# Mutating a nanobody against a Lentisphaerota plasmid stabilization protein

Target, a plasmid stabilization protein (possibly a single domain): MKVLFYAEAVQELRDAASYYKSIYTELGLDFQAEIKTQIHKISENPELSPIRDDMTRRISLARFPYFIIYLLEKDIIWIVAVAHHKRFPDYWKNRI

Starting nanobody: QVQLVESGGGLVQTGGSLRLSCAASGRISSNYAMGWFRQAPGKEREFVSSIDWDGSYTFYANSVKGRFTISRDNAKNTVYLQMNSLKAEDTAVYYCAASYVPPGGVLLWLNFDYWGQGTQVTVSS

The predicted pose of the binder on its target:
Amino acid sequence: MKVLFYAEAVQELRDAASYYKSIYTELGLDFQAEIKTQIHKISENPELSPIRDDMTRRISLARFPYFIIYLLEKDIIWIVAVAHHKRFPDYWKNRI
Amino acid sequence: QVQLVESGGGLVQTGGSLRLSCAASGRISSNYAMGWFRQAPGKEREFVSSIDWDGSYTFYANSVKGRFTISRDNAKNTVYLQMNSLKAEDTAVYYCAASYVPPGGVLLWLNFDYWGQGTQVTVSS
Repeated sequence: MKVLFYAEAVQELRDAASYYKSIYTELGLDFQAEIKTQIHKISENPELSPIRDDMTRRISLARFPYFIIYLLEKDIIWIVAVAHHKRFPDYWKNRI
Repeated sequence: QVQLVESGGGLVQTGGSLRLSCAASGRISSNYAMGWFRQAPGKEREFVSSIDWDGSYTFYANSVKGRFTISRDNAKNTVYLQMNSLKAEDTAVYYCAASYVPPGGVLLWLNFDYWGQGTQVTVSS
């Protein structure tokens, strides 16, 4: 399946990576590497994570306090948000 | 149907520069993301860089960030990869890739549909 990001999710990925890089460079690289790992996981088995009432799914990063919020629409995996655990719940719902 | 043809590869010394070009033919339009991948002997193909249809989003593998620059000229249906400060580990066959992206989406590094035949880049000391 093709994996596409919402523009807001790209910005969140960039902002998070930049934040961790400001602590030290290798931490920013580790964050990006884990995002790639989790996106690959989603692409191999998009339905492993339970569907929620709003039709979205999520996967947690192991080392970082972030969720990847995604949904399936036909043959496309849409990355809706790269969401910090402390953001208010479902803040990304107006994107869908 | 989309066809992609890479050019600009060759032999270069470490610290040198090369500029790769990828000319697209067929139904390439302003709705296509473009990217570069590379494959060294005995290794899997790896992502190098990508650019969305209007250039608003560029993305780079960590190993090339700061040294490589992707750009595109939509009037010529061409994408470029400027490679500076080349290292021995940059030696690989470089492949151009393209994929249609529906409105509202950004394609970064995964699931490109169309591929070129590749161009060899060799970096010697």

The site combines the target's N-terminal segment (Met1 to Tyr6), strand residues Ile76 and Trp78, and helical surfaces including Val10, Arg14, Lys36 and Ile39. The binder lays CDR3 along the N-terminal strand, while CDR2 meets target Val10 and Arg14. Numbering runs sequentially along each chain, not by an antibody scheme.

All structures and outcomes here are computed, and none is measured. Each mutant is built from and compared with the incumbent, the best design so far.

## 1. Ser29→Phe/Val106→Ile/Asn111→Gly

Binder Ser29, in CDR1, makes no steady contact. In CDR3, Val106 pairs its backbone with target Phe5 and touches Val10, while Asn111 lies against target Lys2 and hydrogen-bonds to the Val3 backbone.

The predicted effect on binding is a severe impairment, and the incumbent stays. The mutant has no reliable placement, so no contacts identify the responsible mutation.

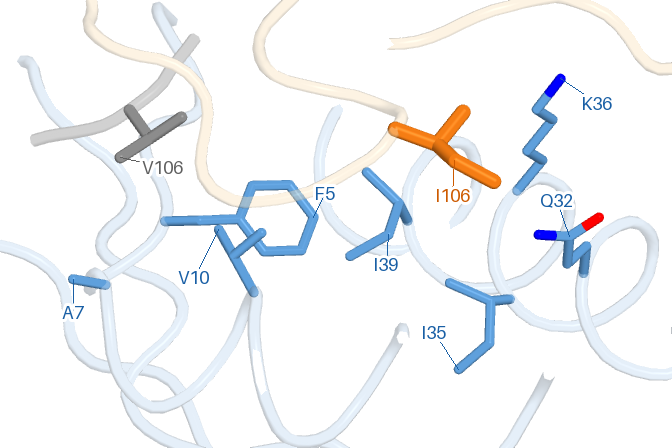
Val106→Ile overlaid on the incumbent's pose near target Phe5, Ala7 and Val10, with the old side chain gray, the new one orange and target residues blue. Only one of the repeated predictions is pictured each time, with dashes for its possible hydrogen bonds; the text goes by what most predictions agree on, which may be fewer bonds.

## 2. Phe59→Trp/Leu108→Val

Binder Phe59, in CDR2, has no steady partner, and Leu108, in CDR3, rests on target Phe5.

Put simply, the pair is predicted to make this binder stick less tightly, and it is dropped. Trp59 reaches target Val10, Leu13 and Arg14, and Val108 still meets Phe5. The added contacts do not explain the decline, though the large indole may fit awkwardly against the helix.

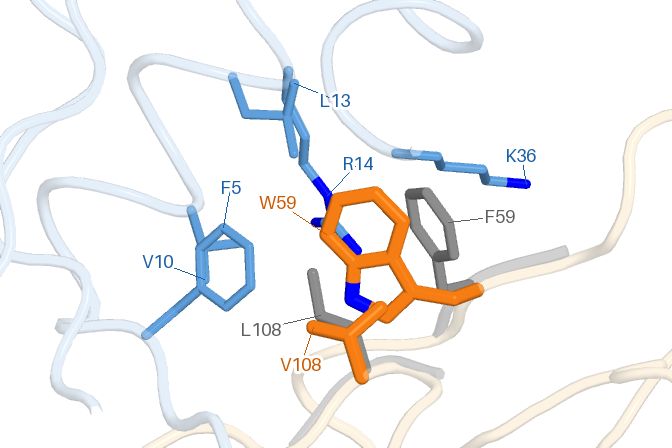
Phe59→Trp/Leu108→Val with target Phe5, Val10, Leu13 and Arg14.

## 3. Val101→Leu/Leu107→Phe/Leu110→His

Binder Val101 and Leu107 both lean on target Leu4, and Leu110 covers target Val3.

These CDR3 mutations sharply compromise predicted affinity and are discarded. No dependable complex emerges. Two larger side chains may crowd target Leu4, and histidine is a more polar partner for Val3.

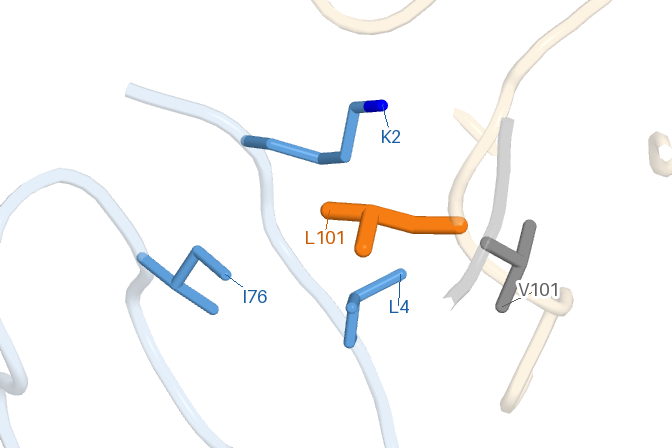
Val101→Leu overlaid on the incumbent's pose beside target Lys2, Leu4 and Ile76.

## 4. Ser99→Asp/Asn111→Glu

Binder Ser99 hydrogen-bonds to target Lys2, and Asn111 contacts both Lys2 and Val3.

A large impairment of binding is predicted, so the incumbent holds. The binding mode becomes uncertain. Acids might seem suited to target Lys2, but binder Asp113 already pairs with it, and additional carboxylates could repel one another.

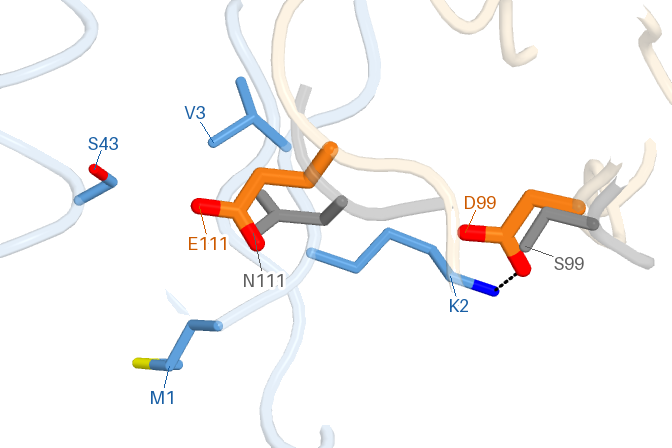
Ser99→Asp/Asn111→Glu with target Met1, Lys2, Val3 and Ser43.

## 5. Pro102→Ile/Leu108→Lys/Trp109→Met

Binder Pro102 sits against target Leu4 and Trp78, Leu108 against Phe5, and Trp109 across Phe5, Lys36 and Ile39.

The mutant is expected to stick far less tightly and is set aside. Its position on the target is unresolved. Losing proline's rigidity, putting a charge beside target Phe5 and removing the broad indole could each contribute.

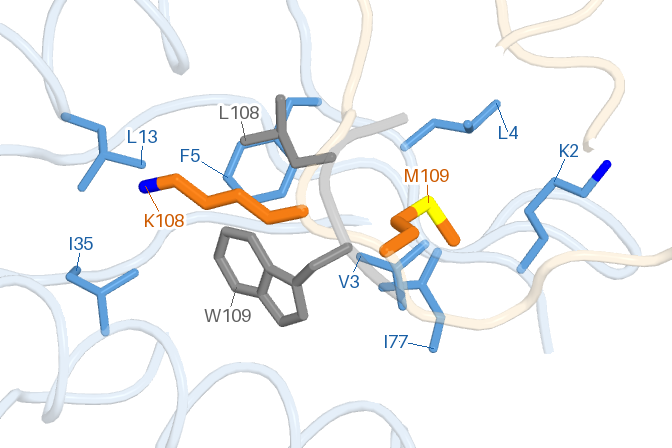
Leu108→Lys/Trp109→Met overlaid on the incumbent's pose near target Val3, Leu4, Phe5 and Ile35.

## 6. Tyr100→Leu/Gly104→His

Binder Tyr100 makes a backbone hydrogen bond with target Lys2. Gly104 only grazes target Phe5, Tyr6, Ala7 and Trp78.

The mutations heavily compromise computed affinity, and neither is kept. No credible arrangement is found. The loop may need glycine's flexibility, or the tyrosine ring may support its shape.

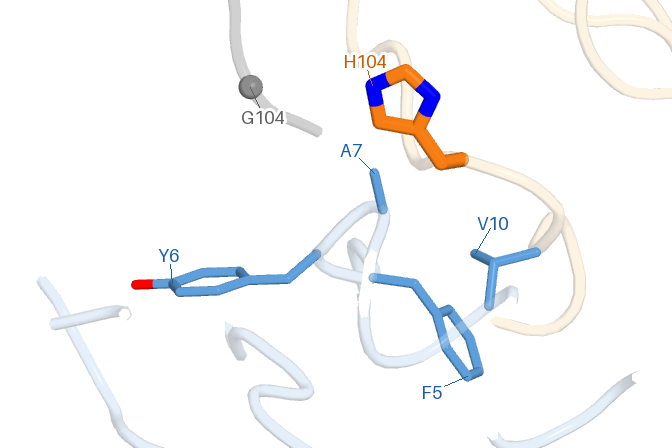
Gly104→His overlaid on the incumbent's pose by target Phe5, Tyr6 and Ala7.

## 7. Val101→Met/Leu108→Phe/Asn111→Tyr

Binder Val101 touches target Leu4, Leu108 touches Phe5, and Asn111 meets Lys2 and Val3.

The prediction is a major impairment of binding, leaving the incumbent in place. The mutant cannot be positioned with confidence. All three side chains grow, which may hold CDR3 away from the target strand.

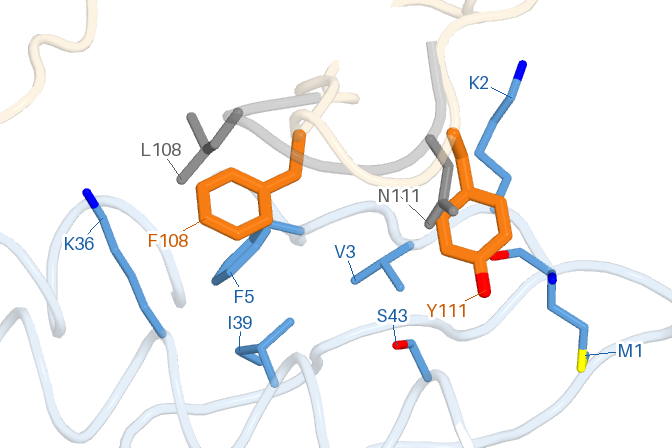
Leu108→Phe/Asn111→Tyr overlaid on the incumbent's pose with target Lys2, Val3, Phe5 and Ile39.

## 8. Phe59→Leu/Tyr100→Arg

Binder Phe59 lacks a steady contact, and Tyr100 engages target Lys2 through its backbone.

The pair is predicted to make the binder stick much less tightly and is rejected. The docking is again unreliable. Arginine adds positive charge near target Lys2, but both mutants at position 100 also remove a ring that may brace CDR3. Neither isolates that effect.

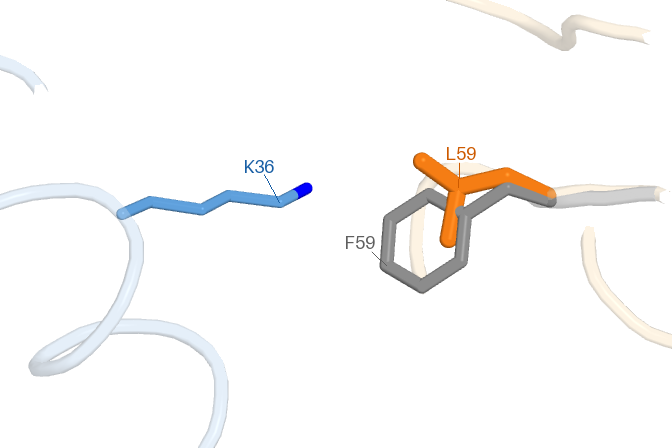
Phe59→Leu overlaid on the incumbent's pose, with target Lys36.

## 9. Ile28→Thr/Asn111→Gly

Binder Ile28, in CDR1, has no steady contact. Asn111 lies on target Lys2 and hydrogen-bonds to the Val3 backbone.

The mutations boost predicted affinity, and this mutant becomes the incumbent. Thr28 remains unengaged, and Gly111 only brushes target Met1 and Lys2. Binder Leu110 gains a backbone-to-backbone hydrogen bond with target Val3, and framework Asn62 gains a hydrogen bond to target Gln32. Glycine plausibly lets the loop settle closer to the strand, although Thr28 may share the credit.

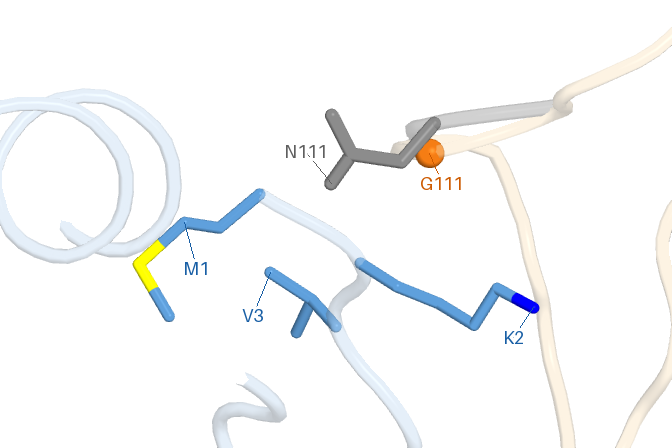
Asn111→Gly beside target Met1, Lys2 and Val3.

## 10. Pro102→Arg/Trp109→Asn/Gly111→Asp

Binder Pro102 contacts target Leu4 and Trp78, Trp109 spans Phe5, Lys36 and Ile39, and Gly111 skims Met1 and Lys2.

Binding is predicted to be badly impaired, so the incumbent remains. No convincing complex forms in the model. Polar replacements at 102 and 109 probably suit their largely hydrophobic surroundings poorly, and Asp111 may restrict the loop.

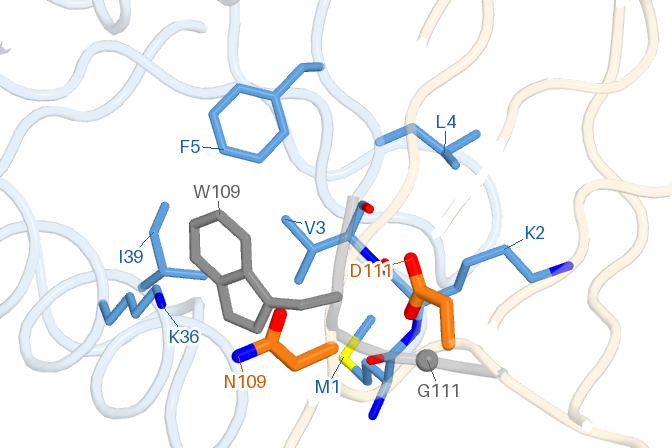
Trp109→Asn/Gly111→Asp overlaid on the incumbent's pose near target Lys2, Phe5, Lys36 and Ile39.

## 11. Gly111→Leu/Asp113→Asn

Binder Gly111 lightly touches target Met1 and Lys2, and Asp113 forms a salt bridge with Lys2.

This mutant is expected to hold the target far less tightly and is not retained. Its orientation is undetermined. Asparagine cannot form the salt bridge, and leucine adds bulk at 111, so either could be responsible.

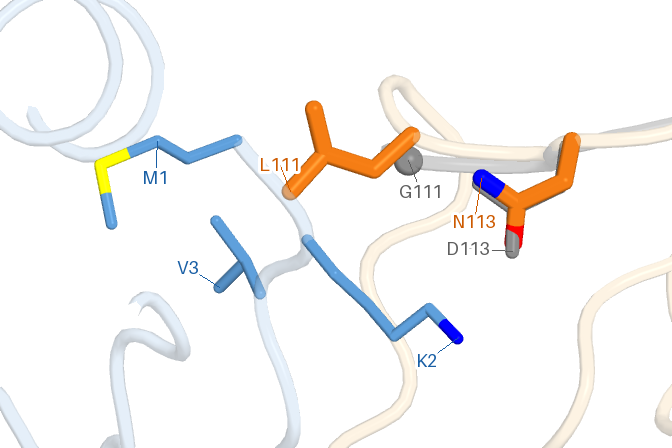
Gly111→Leu/Asp113→Asn overlaid on the incumbent's pose by target Met1, Lys2 and Val3.

## 12. Ser99→Asp/Leu107→Val/Leu110→Tyr

Binder Ser99 hydrogen-bonds to target Lys2, and Leu107 contacts Leu4. Leu110 meets target Val3 with both backbone and side chain.

The mutations strongly compromise modelled affinity and are dropped. No trustworthy placement results. Valine may fall short of target Leu4, tyrosine may fit poorly at Val3, and Asp99 again adds an acid near binder Asp113.

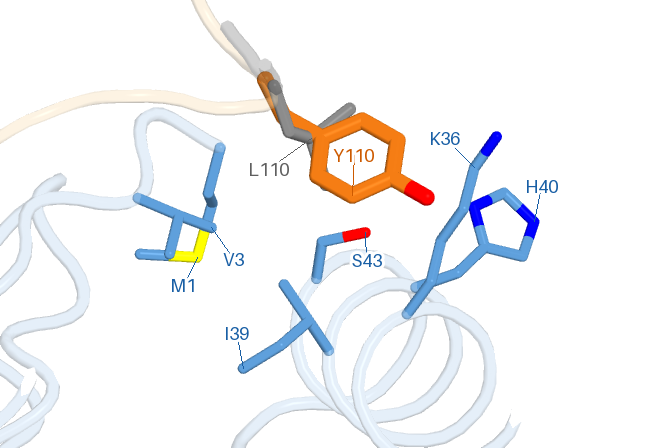
Leu110→Tyr with target Val3, Ile39, His40 and Ser43.

## 13. Trp109→Tyr/Gly111→Val

Binder Trp109 covers target Phe5, Lys36 and Ile39, while Gly111 grazes Met1 and Lys2.

A steep impairment of binding is predicted, and the incumbent stands. The complex is poorly defined. Tyrosine stays aromatic but offers less surface than tryptophan, and branched valine may stiffen the loop at 111.

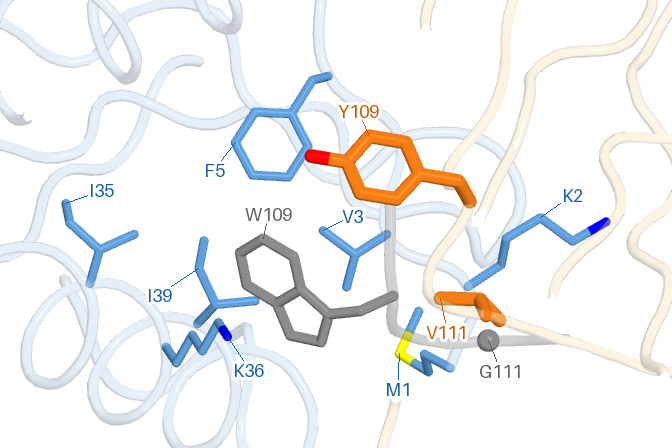
Trp109→Tyr/Gly111→Val overlaid on the incumbent's pose near target Lys2, Phe5, Lys36 and Ile39.

## 14. Trp53→Gly/Val106→Ile

Binder Trp53, in CDR2, has no steady partner. Val106 pairs its backbone with target Phe5 and touches Val10.

The pair is predicted to make the binder stick more tightly and is carried forward. Gly53 makes no steady contact either. Ile106 keeps both interactions and also reaches target Ala7, so its extra carbon may fill a small gap, though the two mutations are not separated. Ile106 and Gly111 now coexist in the incumbent, which casts suspicion on Ser29→Phe in mutant 1, albeit in a different background.

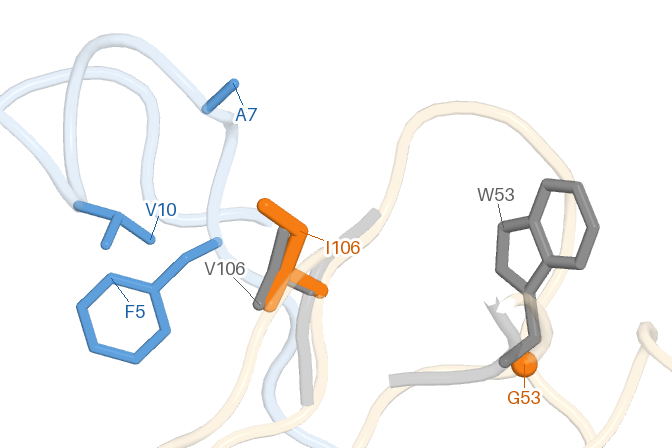
Trp53→Gly/Val106→Ile with target Phe5, Ala7 and Val10.

## 15. Ser99→Asp/Gly105→Met

Binder Ser99 hydrogen-bonds to target Lys2, and Gly105 makes glancing contact with Leu4, Phe5 and Trp78.

The mutations greatly compromise predicted affinity and are discarded. No binding mode is well supported. Methionine may lack room against the strand, and every mutant carrying Asp99 has fared badly, though always alongside other changes.

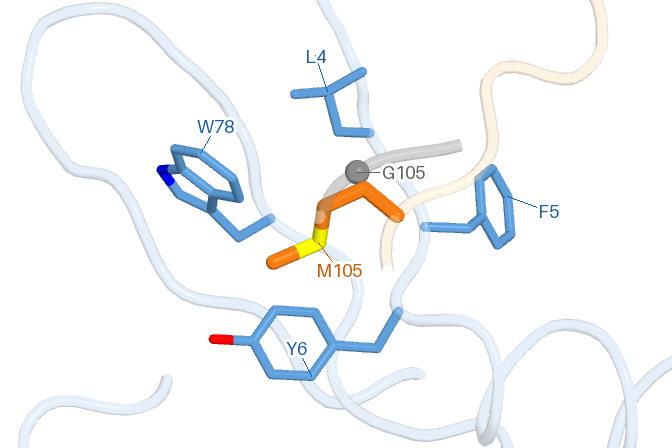
Gly105→Met beside target Leu4, Phe5, Tyr6 and Trp78.

## 16. Ile106→Val/Gly111→Ala

Binder Ile106 bonds to the target Phe5 backbone and contacts Ala7 and Val10. Gly111 brushes target Met1 and Lys2.

The predicted effect on binding is a large impairment, so both residues stay as they were. Val106 loses target Ala7, and Ala111 grazes only Met1. Binder Trp109 also loses target Phe5, and Leu110 loses its backbone bond to target Val3. That bond appeared with Gly111 while position 106 was still valine, suggesting that even a methyl group at 111 disturbs the pairing.

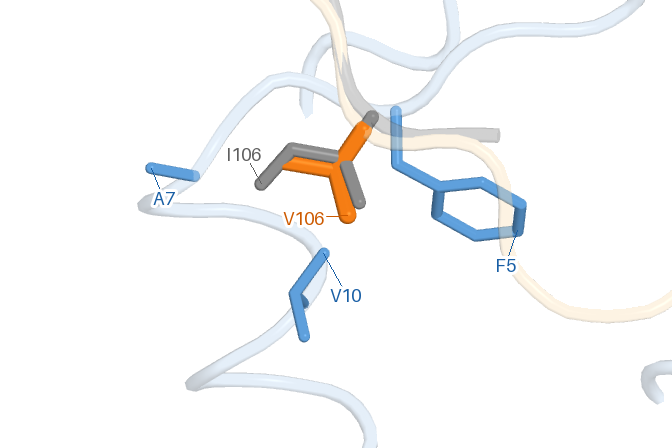
Ile106→Val with target Phe5, Ala7 and Val10.

## 17. Asp52→Asn/Ser99→Ala/Leu108→Val

Binder Asp52, in CDR2, has no steady contact. Ser99 hydrogen-bonds to target Lys2, and Leu108 rests on Phe5.

The mutant is predicted to stick more tightly and becomes the incumbent. Asn52 stays unengaged, Ala99 only skims target Lys2, and Val108 keeps Phe5. Binder Leu107 now also contacts target Lys2, and Tyr57 regains its contact with target Val10. Smaller side chains may let CDR3 seat better, but no single mutation can be credited. The serine hydrogen bond appears dispensable, and Trp59 becomes the likelier liability in mutant 2.

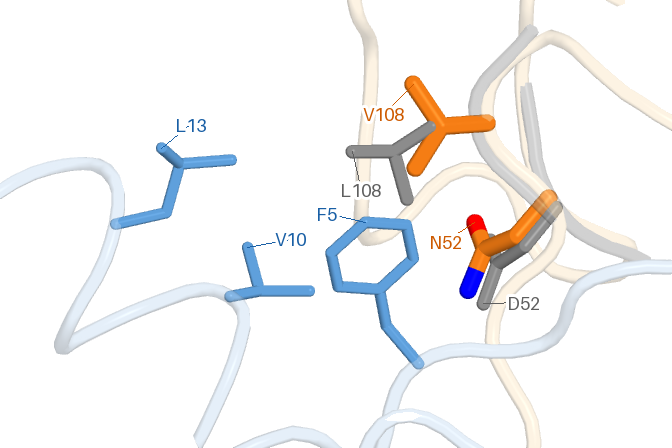
Asp52→Asn/Leu108→Val with target Phe5, Val10 and Leu13.

## Best design and target preferences

Mutant 17 is the best design overall: QVQLVESGGGLVQTGGSLRLSCAASGRTSSNYAMGWFRQAPGKEREFVSSINGDGSYTFYANSVKGRFTISRDNAKNTVYLQMNSLKAEDTAVYYCAAAYVPPGGILVWLGFDYWGQGTQVTVSS

It carries Ile28→Thr/Asp52→Asn/Trp53→Gly/Ser99→Ala/Val106→Ile/Leu108→Val/Asn111→Gly. Its interface is modelled with confidence, and its predicted binding is far better than that of the starting nanobody.

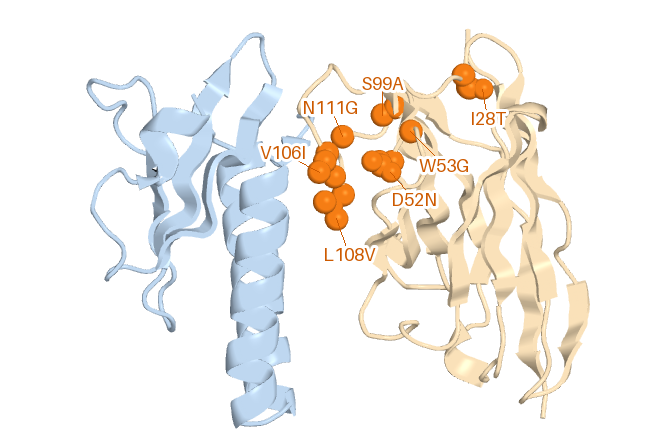
The final complex, with the target pale blue, the binder pale orange and side chains that differ from the start shown as orange spheres.

The predictions favor a CDR3 that follows the target's N-terminal strand closely, with backbone hydrogen bonds from binder Tyr100, Ile106 and Leu110 to target Lys2, Phe5 and Val3, respectively. Moderately sized nonpolar side chains cover that strand: binder Val101, Pro102 and Leu107 on target Leu4, Val108 on Phe5, Leu110 on Val3, and Ile106 on Phe5, Ala7 and Val10. Binder Trp109 supplies one broad ring against target Phe5, Lys36 and Ile39, plus a hydrogen bond to His40. A single acid, binder Asp113, pairs with target Lys2.

Outside CDR3, binder Tyr57, Thr58 and Phe59 engage target Val10 and Arg14, and Asn62 meets target Leu29 and Gln32. Binder Lys65 lies near target Lys21, a possible repulsion that remains untested.

With the caveat that every mutation was tested in combination, the predictions favor glycine at binder positions 104, 105 and 111 and a small neutral residue at 99. They disfavor extra acids around target Lys2, bulkier or charged residues along the hydrophobic strand, and replacement of binder Tyr100, Pro102 or Trp109.